# Side-chain replacements in a minibinder against a ParD family antitoxin

The binder covered an extended, mostly helical surface of a type II toxin-antitoxin system ParD family antitoxin from Cyanophyceae. This surface lay in the C-terminal half of the target sequence, where two helices and their connecting loop presented nonpolar side chains among charged ones. All structures and outcomes were model predictions, and experiments might show different effects on binding.

Target sequence: MPTSLTSSQEALLQRLVDTGRFQNASEALETALRLLEEADQHYQQWLAETKRKLAIGMDELDRGEGLNGEAVIKRLQAKIRQARSQGS

Starting binder, 93 residues: GKNRVAQLNYQVIAYFEDDIEDKLPELIDEVEEALDEYVEVTEEIEDLSLEEAKKVIAEKFPGVVDEIDDEVDASLALILLKAVLSAHAKLAS

The two are predicted to dock like this:
């Protein structure tokens, strides 16, 4: 585990403290690390769920039970065209 | 004529259809770009060998290959899905 910060890391923390939203660099760092941990947990959960879906898809293809992905793509393309023509 | 990776890519997009449709009103340009790239990559690789397909994916999506075990065909499909979901992450923000 690192025992010190680089000068650029210290400058970043000082900028965060200077915003007035944090009482000190320790508070800013703790908040940043918590947010990083939350983002990593969300990514790992998404990756795990995606891997489960891929395993299901591979099993379905092995059994000849595949979905028509080309039809899904064409349907999505049509929805994009519709959304553009309806505006905003 | 499609290899197993291309078949899986077509299969997988169906699982994300609802997520894509939910974001579509807000992110029309981003969804279109992501979908066009997904289709383009799938069509580019469908007649290639597994090794050649991995090279194409690595060129288009540097770094994705390192996050996925490359010992099975599923790993290559995850690389493609990861690449599409870089665009999907833009949709989720």
């Amino acid at each position: 585990m690192p025992t010190s910060l680089t000068s650029s890391q210290e400058a970043l923390l000082q900028r965060l403290v200077d915003t007035g939203r944090f009482q000190n660099a320790s508070e800013a760092l703790e908040t940043a690390l918590r947010l990083l941990e939350e983002a990593d947990q969300h990514y790992q959960q998404w990756l795990a769920e995606t891997k489960r879906k891929l395993a299901i898809g591979m099993d379905e293809l092995d059994r000849g039970e595949g979905l028509n992905g080309e039809a899904v793509i064409k349907r999505l393309q049509a929805k994009i065209r519709q959304a553009r023509s309806q505006g905003s | 004529g499609k290899n197993r990776v291309a078949q899986l890519n077509y299969q997988v997009i169906a699982y994300f259809e609802d997520d894509i449709e939910d974001k579509l009103p807000e992110l029309i340009d981003e969804v279109e770009e992501a979908l066009d790239e997904y289709v383009e990559v799938t069509e580019e690789i469908e007649d290639l060998s597994l090794e050649e397909a991995k090279k194409v994916i690595a060129e288009k999506f540097p770094g994705v290959v390192d996050e996925i075990d490359d010992e099975v065909d599923a790993s290559l499909a995850l690389i493609l899905l990861k690449a599409v979901l870089s665009a999907h992450a833009k949709l989720a923000s």

All replacements were in the binder, and each variant was built on and compared with the running best.

## 1. Q11H/A83G

In helix 1, Q11 hydrogen-bonded to target E60 and the L67 backbone and packed against L61, G66 and L67. Binder A83, in helix 4, had no stable target contact. The pair was predicted to be advantageous and became the running best.

H11 kept these interactions and added packing on target G57 and E60, while G83 made no contact. Elsewhere, binder D73 gained a salt bridge to target K51. The ring may have fitted snugly beside the loop, but neither replacement was isolated.

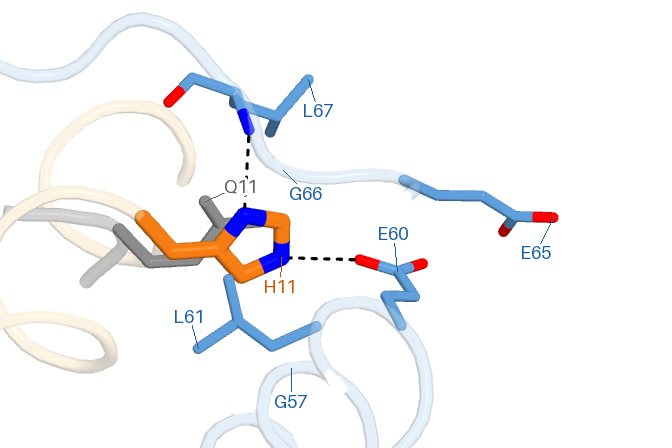
Q11H beside target E60, L61 and L67, with the old side chain gray, the new one orange and target residues blue. Throughout, dashed lines are the polar contacts of just the one model drawn; the text goes by what most predictions agree on, which may be fewer bonds.

## 2. E17M/L91W

E17, in helix 1, formed a salt bridge with target R75 and packed on target V72 and L76. L91, in helix 4, lacked steady contacts. This variant was predicted to be damaging.

No reliable binding arrangement emerged. Methionine cannot pair with arginine's charge, a plausible cost, although the bulky tryptophan may also have mattered.

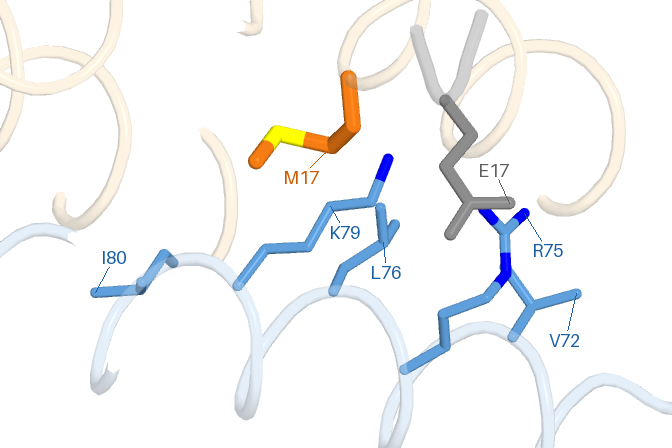
E17M with target R75, L76 and K79.

## 3. R4W/Q7F

Early in helix 1, R4 paired with target D62 and lay against M58, while binder Q7 grazed target L61. Replacing both was predicted to be severely damaging.

The binder could not be placed with confidence. Losing the charge complementary to D62, or crowding this end with aromatic rings, could have been responsible.

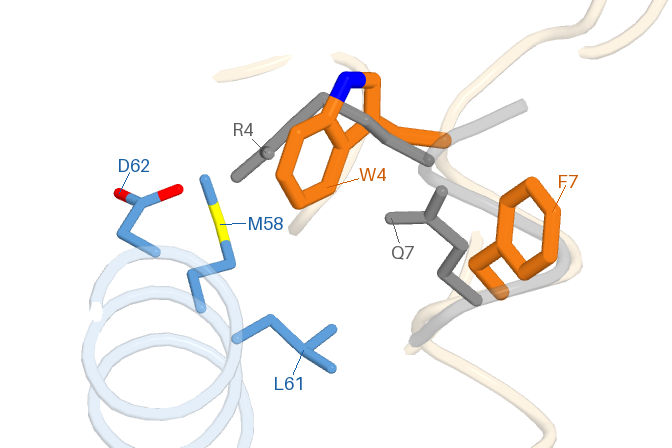
R4W/Q7F with target M58, L61 and D62.

## 4. H11Q/Y15K

H11 lay against the target loop, hydrogen-bonding to E60 and the L67 backbone. One turn along, Y15 hydrogen-bonded to target E60 and packed on K53, G57 and L67. The combination was predicted to be advantageous and was carried forward.

The restored glutamine kept the hydrogen bonds and also reached the backbone of target E65. K15 formed a salt bridge with target E60 and packed on K53 and I56. Lysine probably suited this site by combining a nonpolar stem with a positive tip, though glutamine may have shared the benefit.

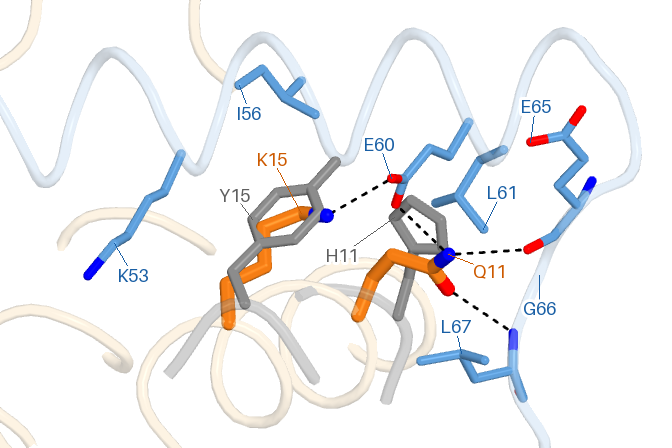
H11Q/Y15K with target K53, I56, E60, E65 and L67.

## 5. E17L/V31I

E17 now formed salt bridges with target R75 and K79 and packed on L76. V31, in helix 2, touched target I80. The model predicted these replacements to be damaging.

L17 retained packing on target L76 and K79 without the charge pairing, and I31 lost steady contact. A new salt bridge from binder D18 to target R75 apparently did not compensate.

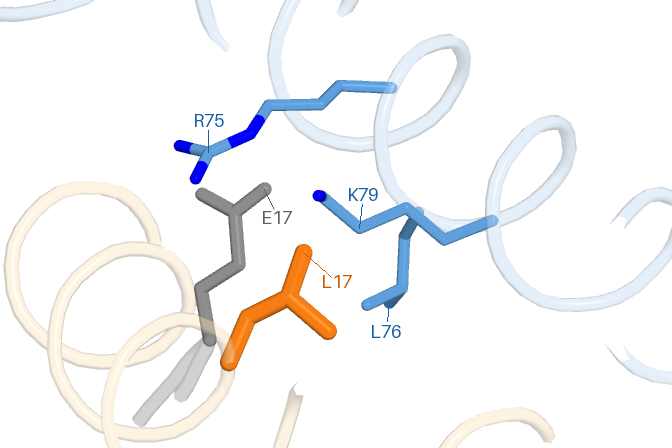
E17L with target R75, L76 and K79.

## 6. E17K/V72M

E17 was paired with target R75 and K79, and binder V72, in a loop, rested on target L54. Together, the replacements were predicted to be damaging.

K17 only brushed target L76, and M72 had no stable contact. Placing a positive charge beside arginine and lysine probably turned attraction into repulsion.

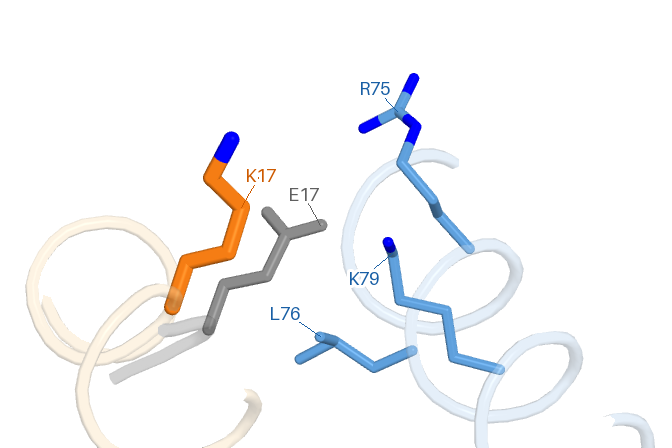
E17K with target R75, L76 and K79.

## 7. L35S/L85F

L35, in helix 2, packed on target L76, and L85, in helix 4, on target W46. The variant was predicted to be damaging.

S35 still touched target L76, but F85 lost its contact, and binder E17 no longer paired with target K79. Serine offers little nonpolar surface, which may have loosened the packing, but the two replacements could not be separated.

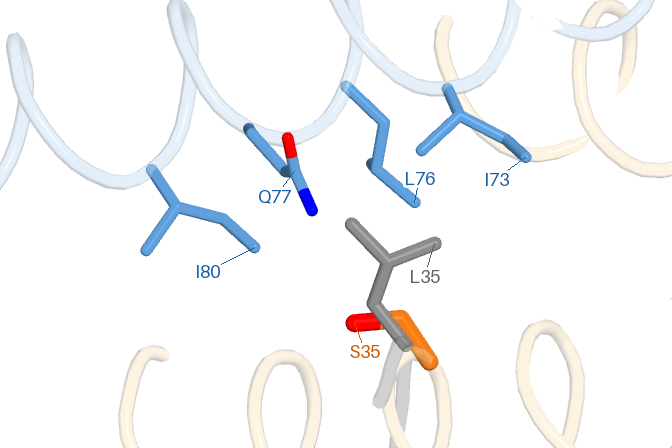
L35S with target I73, L76, Q77 and I80.

## 8. L8S/L80N

L8, in helix 1, nestled among target L54, G57, M58 and L61. Binder L80, in helix 4, made no steady target contact. This pair was predicted to be strongly damaging.

S8 reached only target M58, and N80 skimmed target Y43 and W46. A small polar side chain probably left the hydrophobic patch underfilled, and asparagine may also have disturbed the binder's own packing.

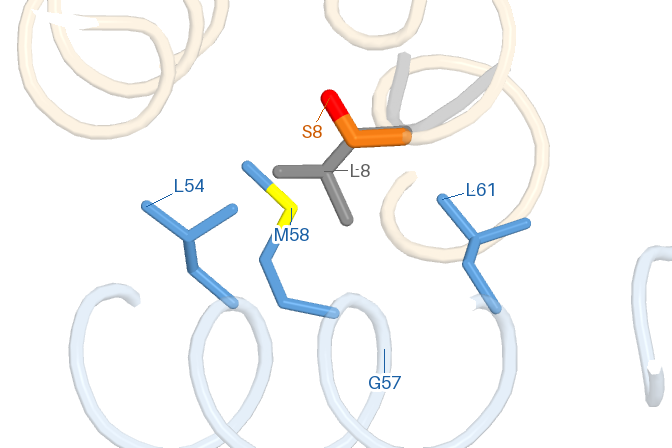
L8S with target L54, G57, M58 and L61.

## 9. V72M/L81V

Binder V72 contacted target L54, while L81, in helix 4, lightly touched target W46 and T50. The replacements were predicted to be tolerated, and the running best stayed unchanged.

M72 spread over target L54, A55 and M58, while V81 lost contact, so the extra packing brought no net gain. Tolerance of methionine here suggested that E17K had caused the damage in variant 6.

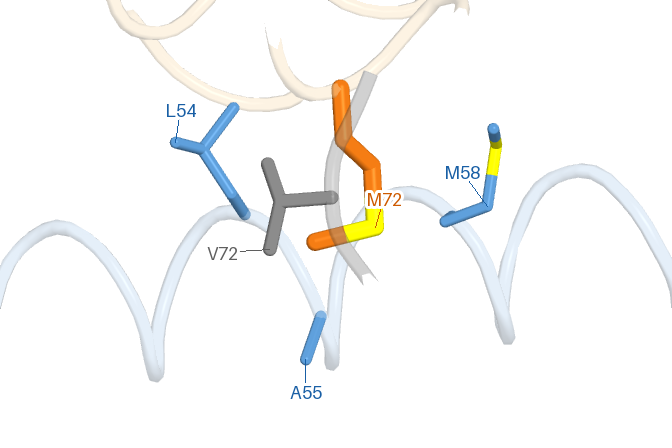
V72M with target L54, A55 and M58.

## 10. L81F/L85I

In helix 4, L81 lay at the edge of target W46 and T50, and L85 packed on W46. This variant was predicted to be tolerated, without displacing the running best.

Neither new side chain held a target contact. Binder F16 gained packing on target W46, and binder I79 on target L54, perhaps offsetting the loss.

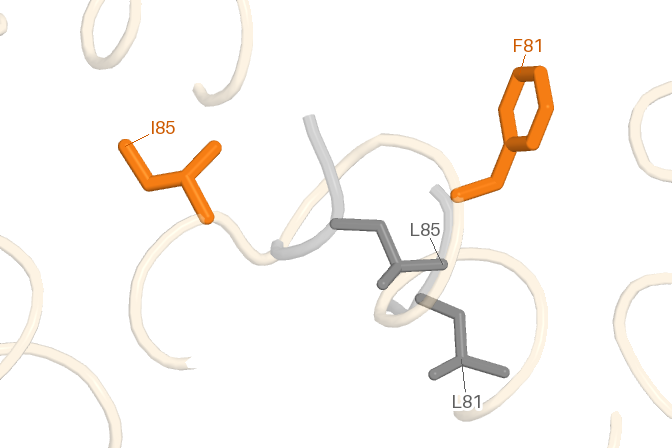
L81F/L85I, with the old binder overlaid on the new pose and no target residue near enough to draw.

## 11. Y10R/D36E

Y10, in helix 1, packed on target G69 and I73, and D36, in helix 2, grazed target Q77. The predicted effect was severely damaging.

The binder shifted: R10 paired with target E60 and packed on L67, while E36 made no contact. Binder L8 left target L54 and G57. The new salt bridge may thus have come at the expense of hydrophobic packing.

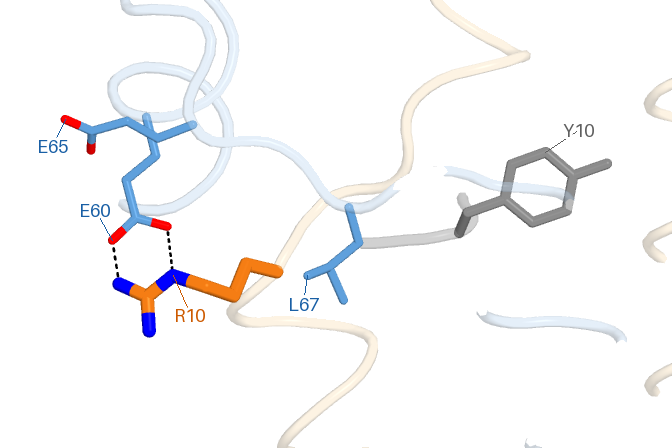
Y10R with target E60, E65 and L67, the old binder overlaid on the new pose.

## 12. E37A/L50F/V72S

E37 in helix 2 and L50 in helix 3 had no stable target contacts, while binder V72 packed on target L54. The three replacements together were predicted to be advantageous and gave the new running best.

None of the new residues steadily touched the target, although binder Q7 gained a hydrogen bond to the target L67 backbone. The contacts did not clearly explain the gain, which may have arisen within the binder's fold.

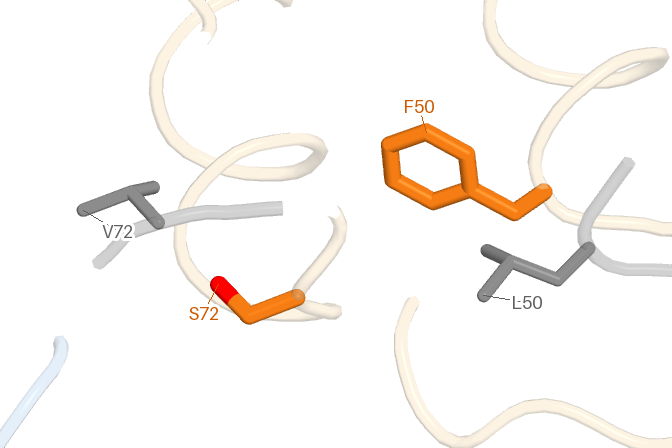
L50F and V72S, with the old binder overlaid on the new pose and no target residue near enough to draw.

## 13. E17L/D22E

E17 paired with target R75 and K79 and packed on L76, whereas D22, also in helix 1, had no steady partner. The variant was predicted to be damaging.

L17 made only glancing contact with target R75, and E22 made none. Loss of the salt bridges was the likeliest cause.

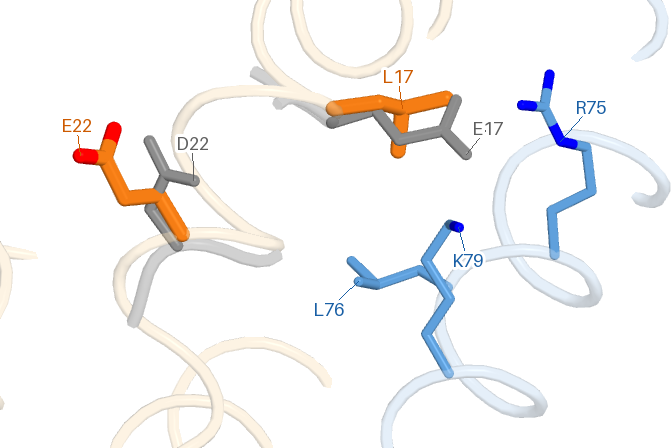
E17L/D22E with target R75, L76 and K79.

## 14. D22E/K54R

Neither D22 nor binder K54, in helix 3, had a stable target contact. These replacements were predicted to be tolerated but were not kept.

Both preserved their charge and remained without target contacts. This pointed to E17L as the harmful change in variant 13.

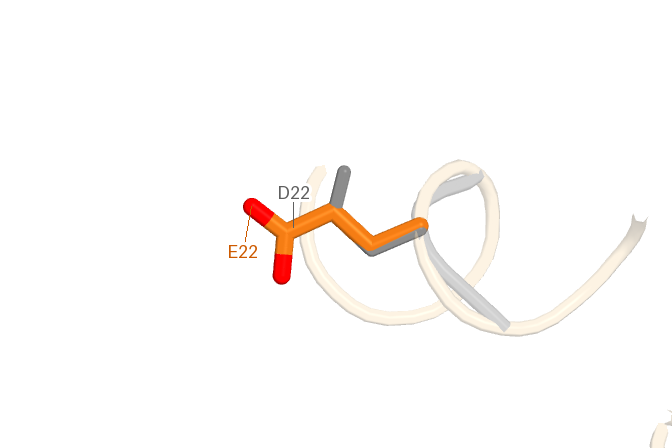
D22E, with no target residue near enough to draw.

## 15. E17L/V64A

E17 bridged to target R75 and K79, while V64, in a binder loop, lacked steady target contacts. The pair was predicted to be damaging.

L17 packed on target L76 and K79, A64 made no contact, and binder Q7 lost its hydrogen bond to the target loop. Nonpolar packing again seemed a poor substitute for charge pairing.

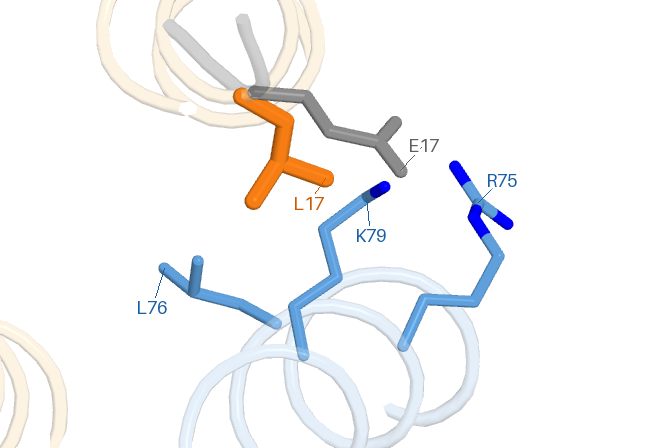
E17L with target R75, L76 and K79.

## 16. E17L/F61Y

E17 held its salt bridges to target R75 and K79, and binder F61, in a loop, had no stable target contact. Changing both was predicted to be damaging.

L17 packed on target R75, L76 and K79, while Y61 made no contact. Even with that packing, the missing negative charge was the probable cost.

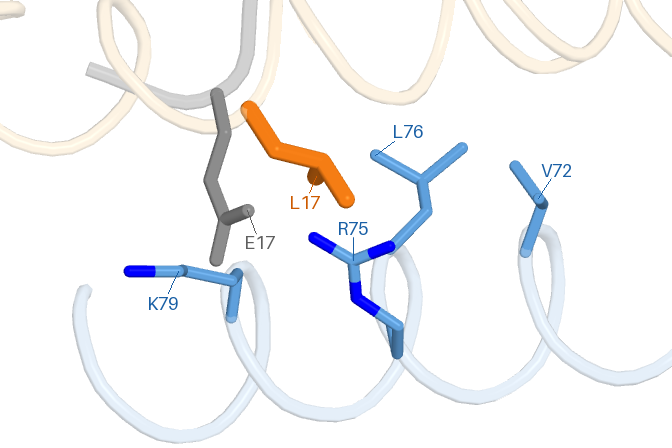
E17L with target V72, R75, L76 and K79.

## Final design and what the predictions favored

Variant 12 was the best overall. It carried Y15K/E37A/L50F/V72S/A83G, had a confidently modelled interface and was predicted to be strongly advantageous relative to the start.

Final binder: GKNRVAQLNYQVIAKFEDDIEDKLPELIDEVEEALDAYVEVTEEIEDLSFEEAKKVIAEKFPGVVDEIDDESDASLALILLKGVLSAHAKLAS

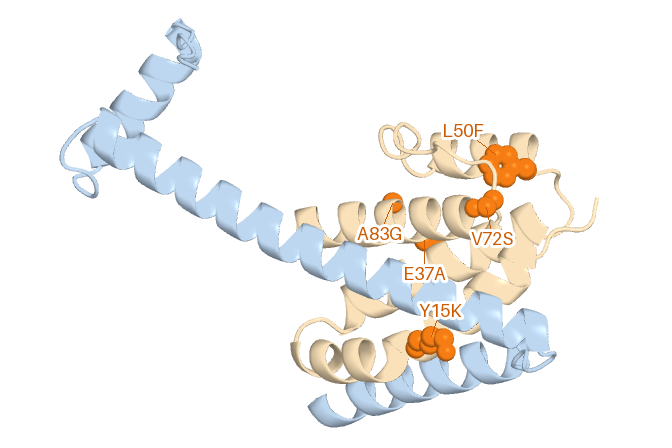
The final complex, with the target pale blue, the binder pale orange and side chains differing from the start as orange spheres.

Every variant combined replacements, so preferences at single positions remained inferences. The predictions favored nonpolar bulk at the heart of the interface: binder L8 on target L54, M58 and L61, and binder Y10 on target G69 and I73. Binder L24, V31 and L35 covered the patch around target L76 and I80, and binder L78 lay against target L47 and L54. Beside the target loop, binder Q11 supplied an amide for backbone hydrogen bonds.

Around this packing, the predictions favored complementary charges: binder R4 for target D62, binder K15 for target E60 and, most consistently, binder E17 for target R75 and K79. Binder positions 22, 54, 72 and 81 appeared more permissive. The changes to avoid were nonpolar or positive side chains at binder position 17 and, less certainly, serine at 8 or 35, arginine at 10, and aromatic rings at 4 and 7 together.